The target was a cupin domain-containing protein from a Chloroflexota bacterium: MKITSRPESLKTEKPAEREHFTGRTALRGLMEAAQPGSIFAAVVRFEPGARNNWHSHPGGQLLHVIEGEGWVQVRGQKPQRIELHDTVAADPGEEHWHGAGSQKPMSHLAVAAGETRWLEESPPPPD

The starting antibody Fv, with VH and VL each numbered sequentially, was: VH: QVQLQESGPGLVKPSETLSLTCTVSGFSVSKNALHWVRQAPGKGLEWLGVIYIKGKTYYNTPFTSRLTISVDTSKNQFSLKLSSVTAADTAVYYCARAKSGAIDHWGQGTLVTVSS VL: EIVLTQSPDFQSVTPKEKVTITCRASQSVYAYLHWYQQKPDQSPKLLIKHAKTLHSGIPSRFSGSGSGTDFTLTINSLEAEDAATYYCQQSIWTPYTFGQGTKLEIK

All structures and binding changes described here came from computational prediction, not measurement.

The first variant carried VH Y52Q, replacing a CDR-H2 tyrosine that rested against target Arg75. The replacement was predicted to reduce affinity, and the starting design remained the current lead. No reliable pose emerged, but glutamine probably lacked the broad face that a ring offers an arginine.

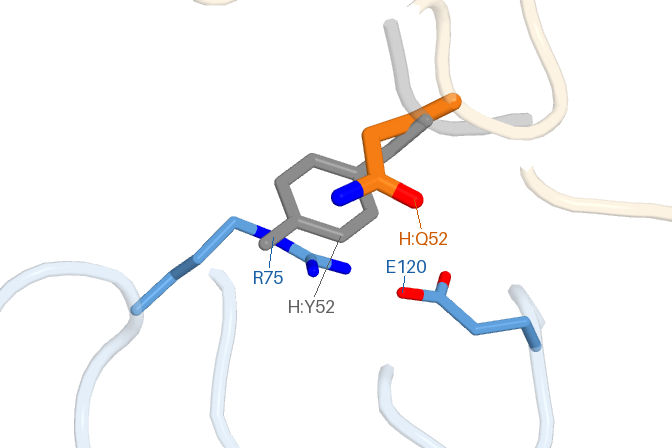
VH Y52Q near target Arg75 and Glu120, with the old side chain gray, the new one orange and target residues blue. Only one of the repeated predictions is pictured each time, with dashes for its possible hydrogen bonds; the description keeps to bonds found in a majority of the models.

Next, VH K54T was paired with VL Y32H. VH Lys54 had touched target Arg117 and Leu119, while VL Tyr32 lay against target Pro123 and Pro126 and hydrogen-bonded to the Pro124 backbone. Modelled with the target, this variant was seemingly a far weaker binder. It could not be placed with confidence, and neither replacement could be blamed alone.

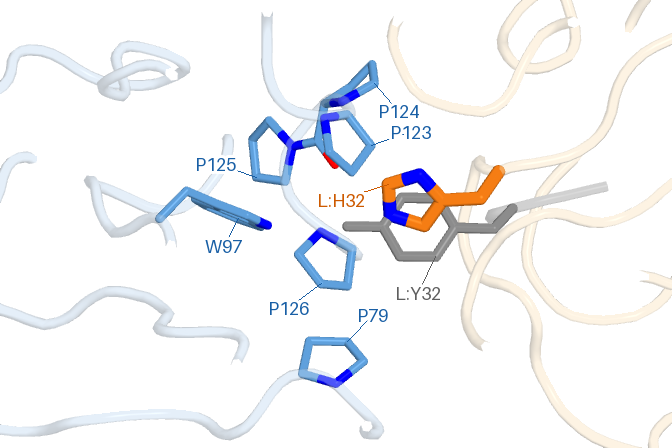
VL Y32H among target Pro79, Trp97 and Pro123 to Pro126.

VL Y32F and VL H50W together altered that same tyrosine and a CDR-L2 histidine touching target Pro124. The predicted result was a large loss of binding, with no dependable pose. Removing the hydrogen-bonding hydroxyl or adding a bulky indole could each have been responsible.

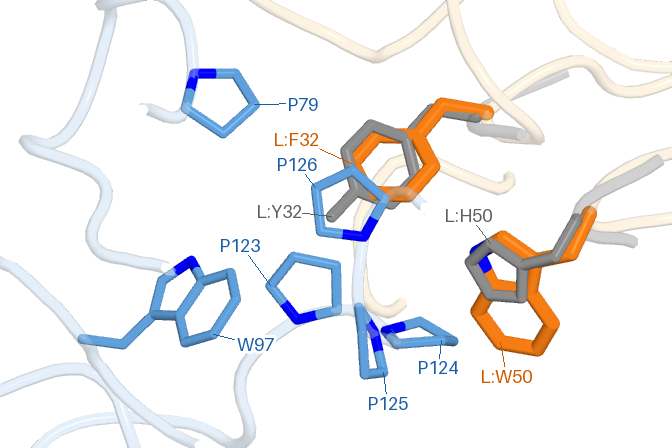
VL Y32F and H50W with target Pro79, Trp97 and Pro123 to Pro126.

VH K54S changed only the lysine, which lay on target Leu119 with its positive charge close to that of Arg117. Following this replacement, the binder was expected to bind far more tightly, and it became the current lead. VH Ser54 kept the Leu119 contact and hydrogen-bonded to target Glu95, while VH Lys56 gained a bond to the target Gly93 backbone. Relief of charge repulsion, helped by these new bonds, was the likely reason.

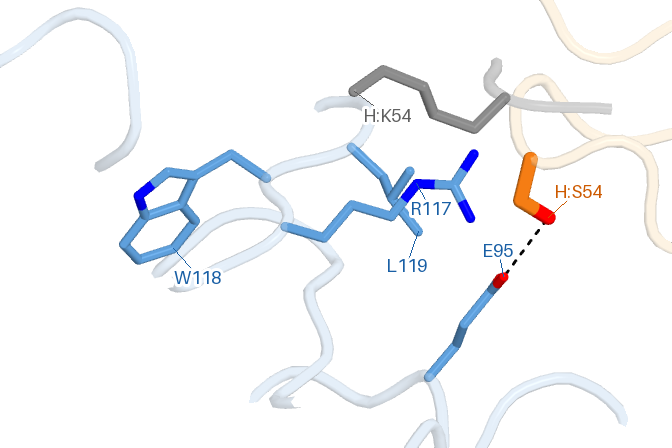
VH K54S beside target Glu95, Arg117, Trp118 and Leu119.

VL A31I replaced a CDR-L1 alanine that shared a backbone-to-backbone hydrogen bond with target Pro126. With isoleucine in place, the target was engaged better in the prediction, and the replacement was carried forward. VL Ile31 only grazed target Pro124, Pro125 and Pro126, and the hydrogen bond was gone, so the contacts did not explain the gain.

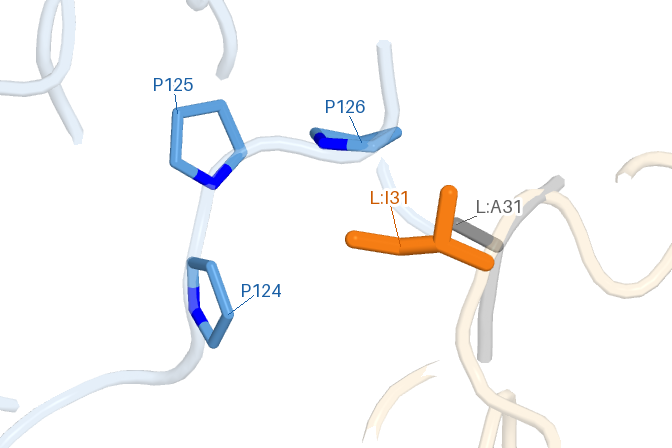
VL A31I alongside target Pro124, Pro125 and Pro126.

VH S54K and VL H50Q came together, replacing the serine that contacted target Glu95 and Leu119 and the histidine on target Pro124. The pair sharply reduced predicted affinity and left the pose uncertain. Returning a positive charge beside target Arg117 plausibly hurt, although the glutamine's share could not be separated.

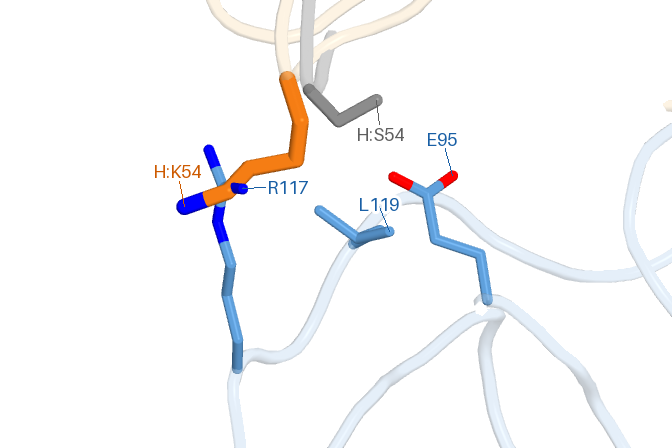
VH S54K, laid onto the earlier design's pose, with target Glu95, Arg117 and Leu119.

Another variant combined VH Y58F with VL I92V. VH Tyr58 had leaned on target Arg75 and Gly76, hydrogen-bonding to the Arg75 backbone; VL Ile92 had touched target Pro79 and bonded through its own backbone to Gln73. In the modelled complex this appeared a stronger binder, and it became the current lead. VH Phe58 kept the packing without the hydrogen bond, while VL Val92 kept both interactions and added target Lys78. The hydroxyl thus seemed dispensable, though neither replacement could be credited individually.

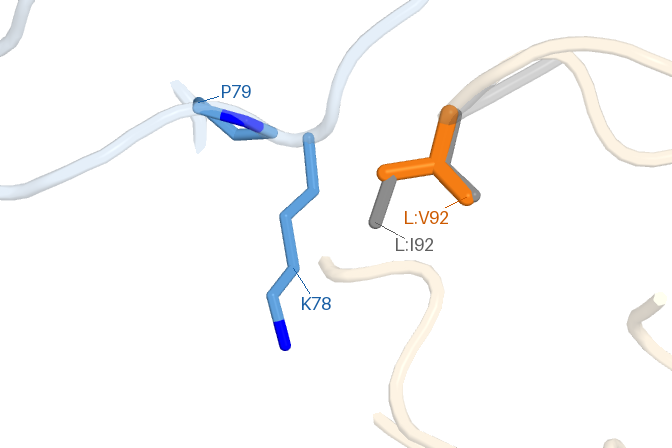
VL I92V next to target Lys78 and Pro79.

VL Y30H exchanged a CDR-L1 tyrosine nestled against target Trp71, Pro79 and Pro126. The computed result was a large loss of binding. The Fv adopted a different pose, with VL His30 against target Pro123 and Pro124. The smaller, more polar ring presumably could not hold the hydrophobic patch that had helped set the binder's orientation.

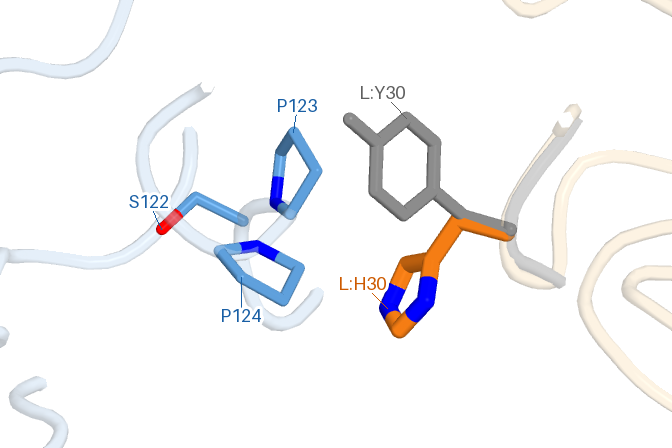
VL Y30H, with the old binder laid onto the new pose, near target Ser122, Pro123 and Pro124.

VH K56R replaced a CDR-H2 lysine that, in the current lead, only brushed target Arg75 and Glu95. After this change the binder was expected to bind about as tightly as before, and lysine stayed. VH Arg56 settled against Glu95, but exchanging one positive side chain for another apparently added little.

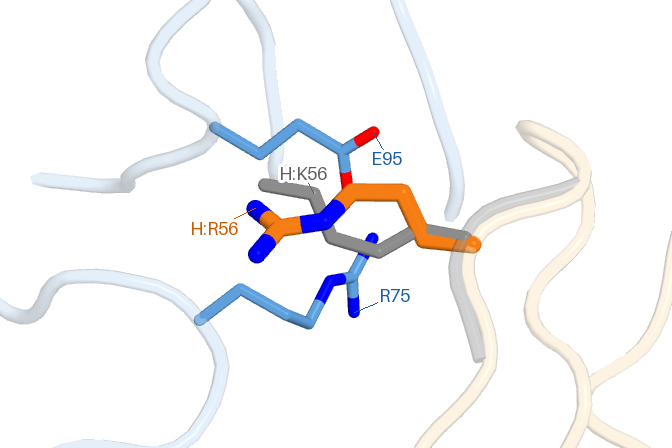
VH K56R with target Arg75 and Glu95.

In CDR-H3, VH S100M replaced a serine that hydrogen-bonded to the target Ser122 backbone and touched Pro123. With methionine there, the target was predicted to be engaged about as well as by the current lead, which was retained. VH Met100 lay along target Glu121, Ser122 and Pro123, so broader packing may have offset the lost hydrogen bond.

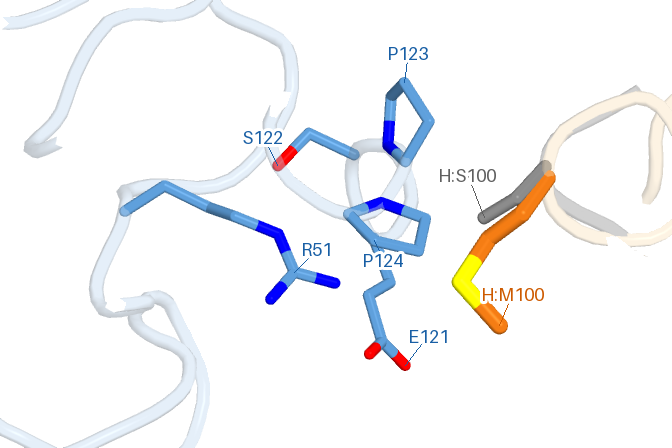
VH S100M near target Arg51 and Glu121 to Pro124.

VL Y32I changed just the tyrosine that contacted target Pro123 and Pro126 and bonded to the Pro124 backbone. The replacement greatly reduced predicted affinity. VL Ile32 scarcely reached Pro126, and new contacts from VL Tyr30, Ile31 and Thr94 to target Lys78, Pro126 and Gly76, respectively, did not compensate. Aromatic faces stack well on proline rings, and a short branched side chain probably could replace neither that fit nor the hydrogen bond.

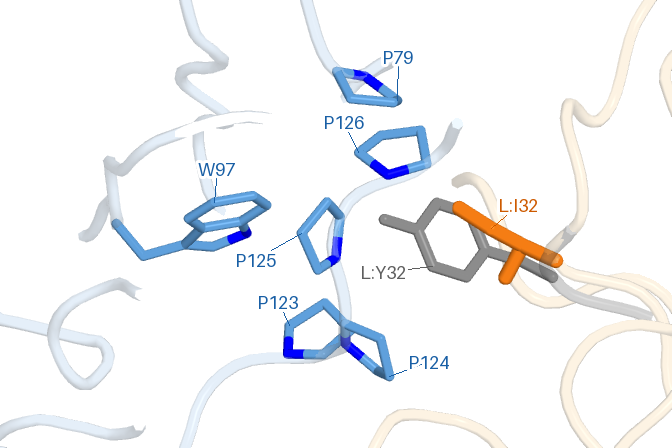
VL Y32I amid target Pro79, Trp97 and Pro123 to Pro126.

VH K56N put a neutral amide in place of the lysine skimming target Arg75 and Glu95. As modelled, the variant seemed no different as a binder and was not kept. VH Asn56 hydrogen-bonded to Glu95, perhaps merely trading against bonds that both groups could make with water.

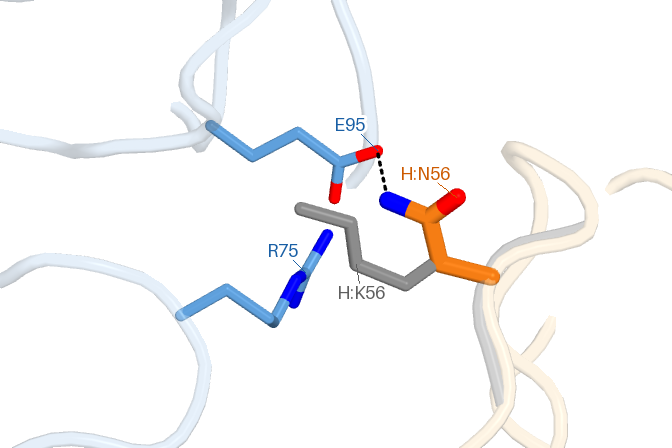
VH K56N beside target Arg75 and Glu95.

VL H50Y enlarged the ring that sat against target Pro124. The predicted result was essentially no change in binding, so histidine remained. VL Tyr50 also sat on Pro124, suggesting that either ring could serve. New hydrogen bonds from VH Ser100 and VL Thr94 to the target backbone, at Glu121 and Gly76 respectively, brought no evident benefit.

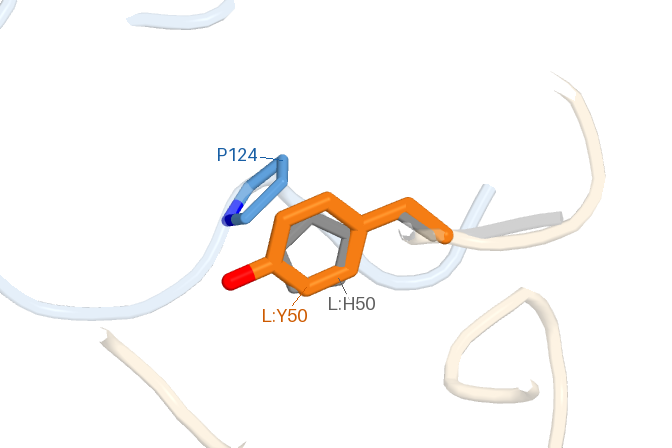
VL H50Y with target Pro124.

In CDR-L3, VL W93M replaced a tryptophan lying across target Gln77 and Lys78. Following this replacement, the binder was expected to hold the target more tightly, and it became the current lead. VL Met93 kept both contacts, the VL Ser28 backbone gained a hydrogen bond to target Lys78, and VL Thr94 packed against target Gly76 and bonded to its backbone. The slimmer, flexible side chain may have let the neighbouring loops settle closer.

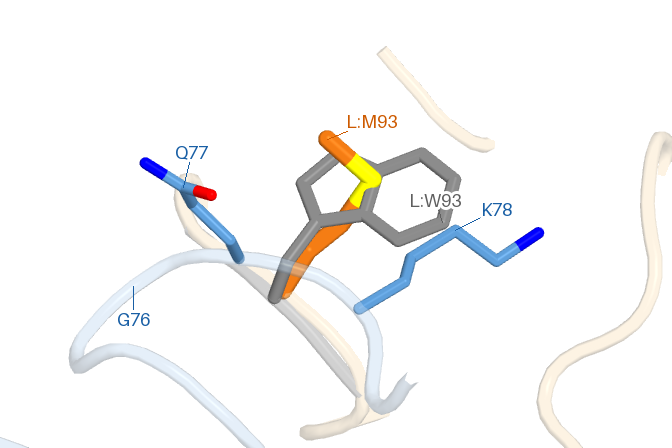
VL W93M alongside target Gly76, Gln77 and Lys78.

VH K56H replaced the lysine, which by then rested on target Glu95. With histidine in place, modelled engagement was about equal to that of the current lead, which stood. VH His56 kept the contact and added a hydrogen bond to Glu95. As with arginine and asparagine, side-chain identity seemed to matter little here.

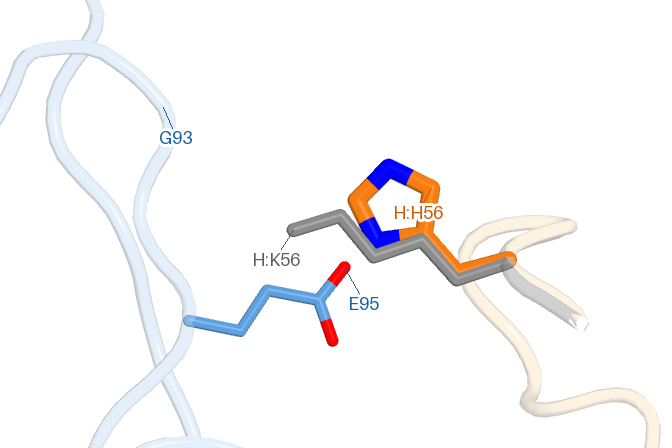
VH K56H near target Gly93 and Glu95.

VL I31Y and VL Y32M changed adjacent residues. In the current lead, VL Ile31 touched target Pro126, and VL Tyr32 contacted target Pro79, Pro123 and Pro126 while bonding to the Pro124 backbone. The pair lowered predicted affinity. VL Tyr31 reached target Pro126 and Asp127, but VL Met32 retained only Pro123. A tyrosine next door apparently could not stand in for Tyr32, although the two effects were not isolated.

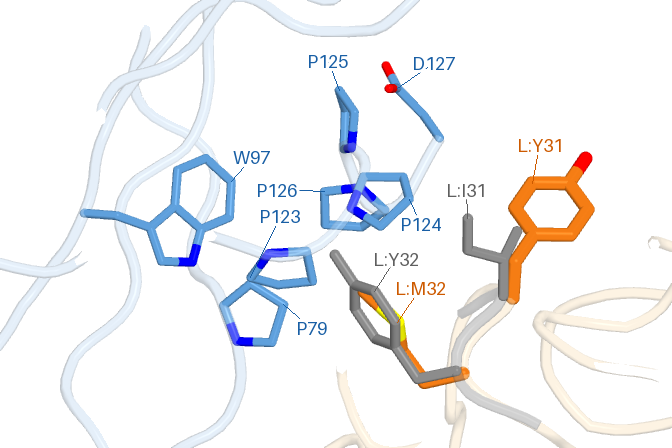
VL I31Y and Y32M with target Pro79, Trp97 and Pro123 to Asp127.

The best design overall was therefore the VL W93M variant, which also carried VH K54S, VH Y58F, VL A31I and VL I92V. It had a confidently modelled interface and was predicted to bind far better than the start.

Its sequence was: VH: QVQLQESGPGLVKPSETLSLTCTVSGFSVSKNALHWVRQAPGKGLEWLGVIYISGKTFYNTPFTSRLTISVDTSKNQFSLKLSSVTAADTAVYYCARAKSGAIDHWGQGTLVTVSS VL: EIVLTQSPDFQSVTPKEKVTITCRASQSVYIYLHWYQQKPDQSPKLLIKHAKTLHSGIPSRFSGSGSGTDFTLTINSLEAEDAATYYCQQSVMTPYTFGQGTKLEIK

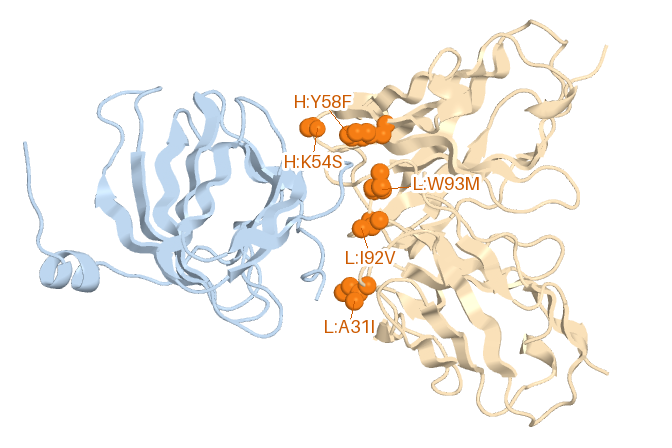
The whole final complex, with the target pale blue, the binder pale orange and side chains that differ from the start as orange spheres.

Taken together, the predictions favored tyrosines at VL 30 and 32, covering target Trp71, Pro79 and the proline-rich tail, with VL Tyr32 also bonding to the Pro124 backbone. Histidine or tyrosine served at VL 50. Along the target loop from Arg75 to Lys78, they favored tyrosine at VH 52 and flexible methionine at VL 93, plus VH Phe58 and VL Val92 as a pair. VH 54 did best with a small, uncharged serine able to bond to target Glu95. Isoleucine was preferred to alanine at VL 31 for unclear reasons, while VH 56 and VH 100 tolerated the replacements tried without gaining from them. The predictions argued against a positive charge beside target Arg117, and against giving up the tyrosines at VH 52, VL 30 and VL 32.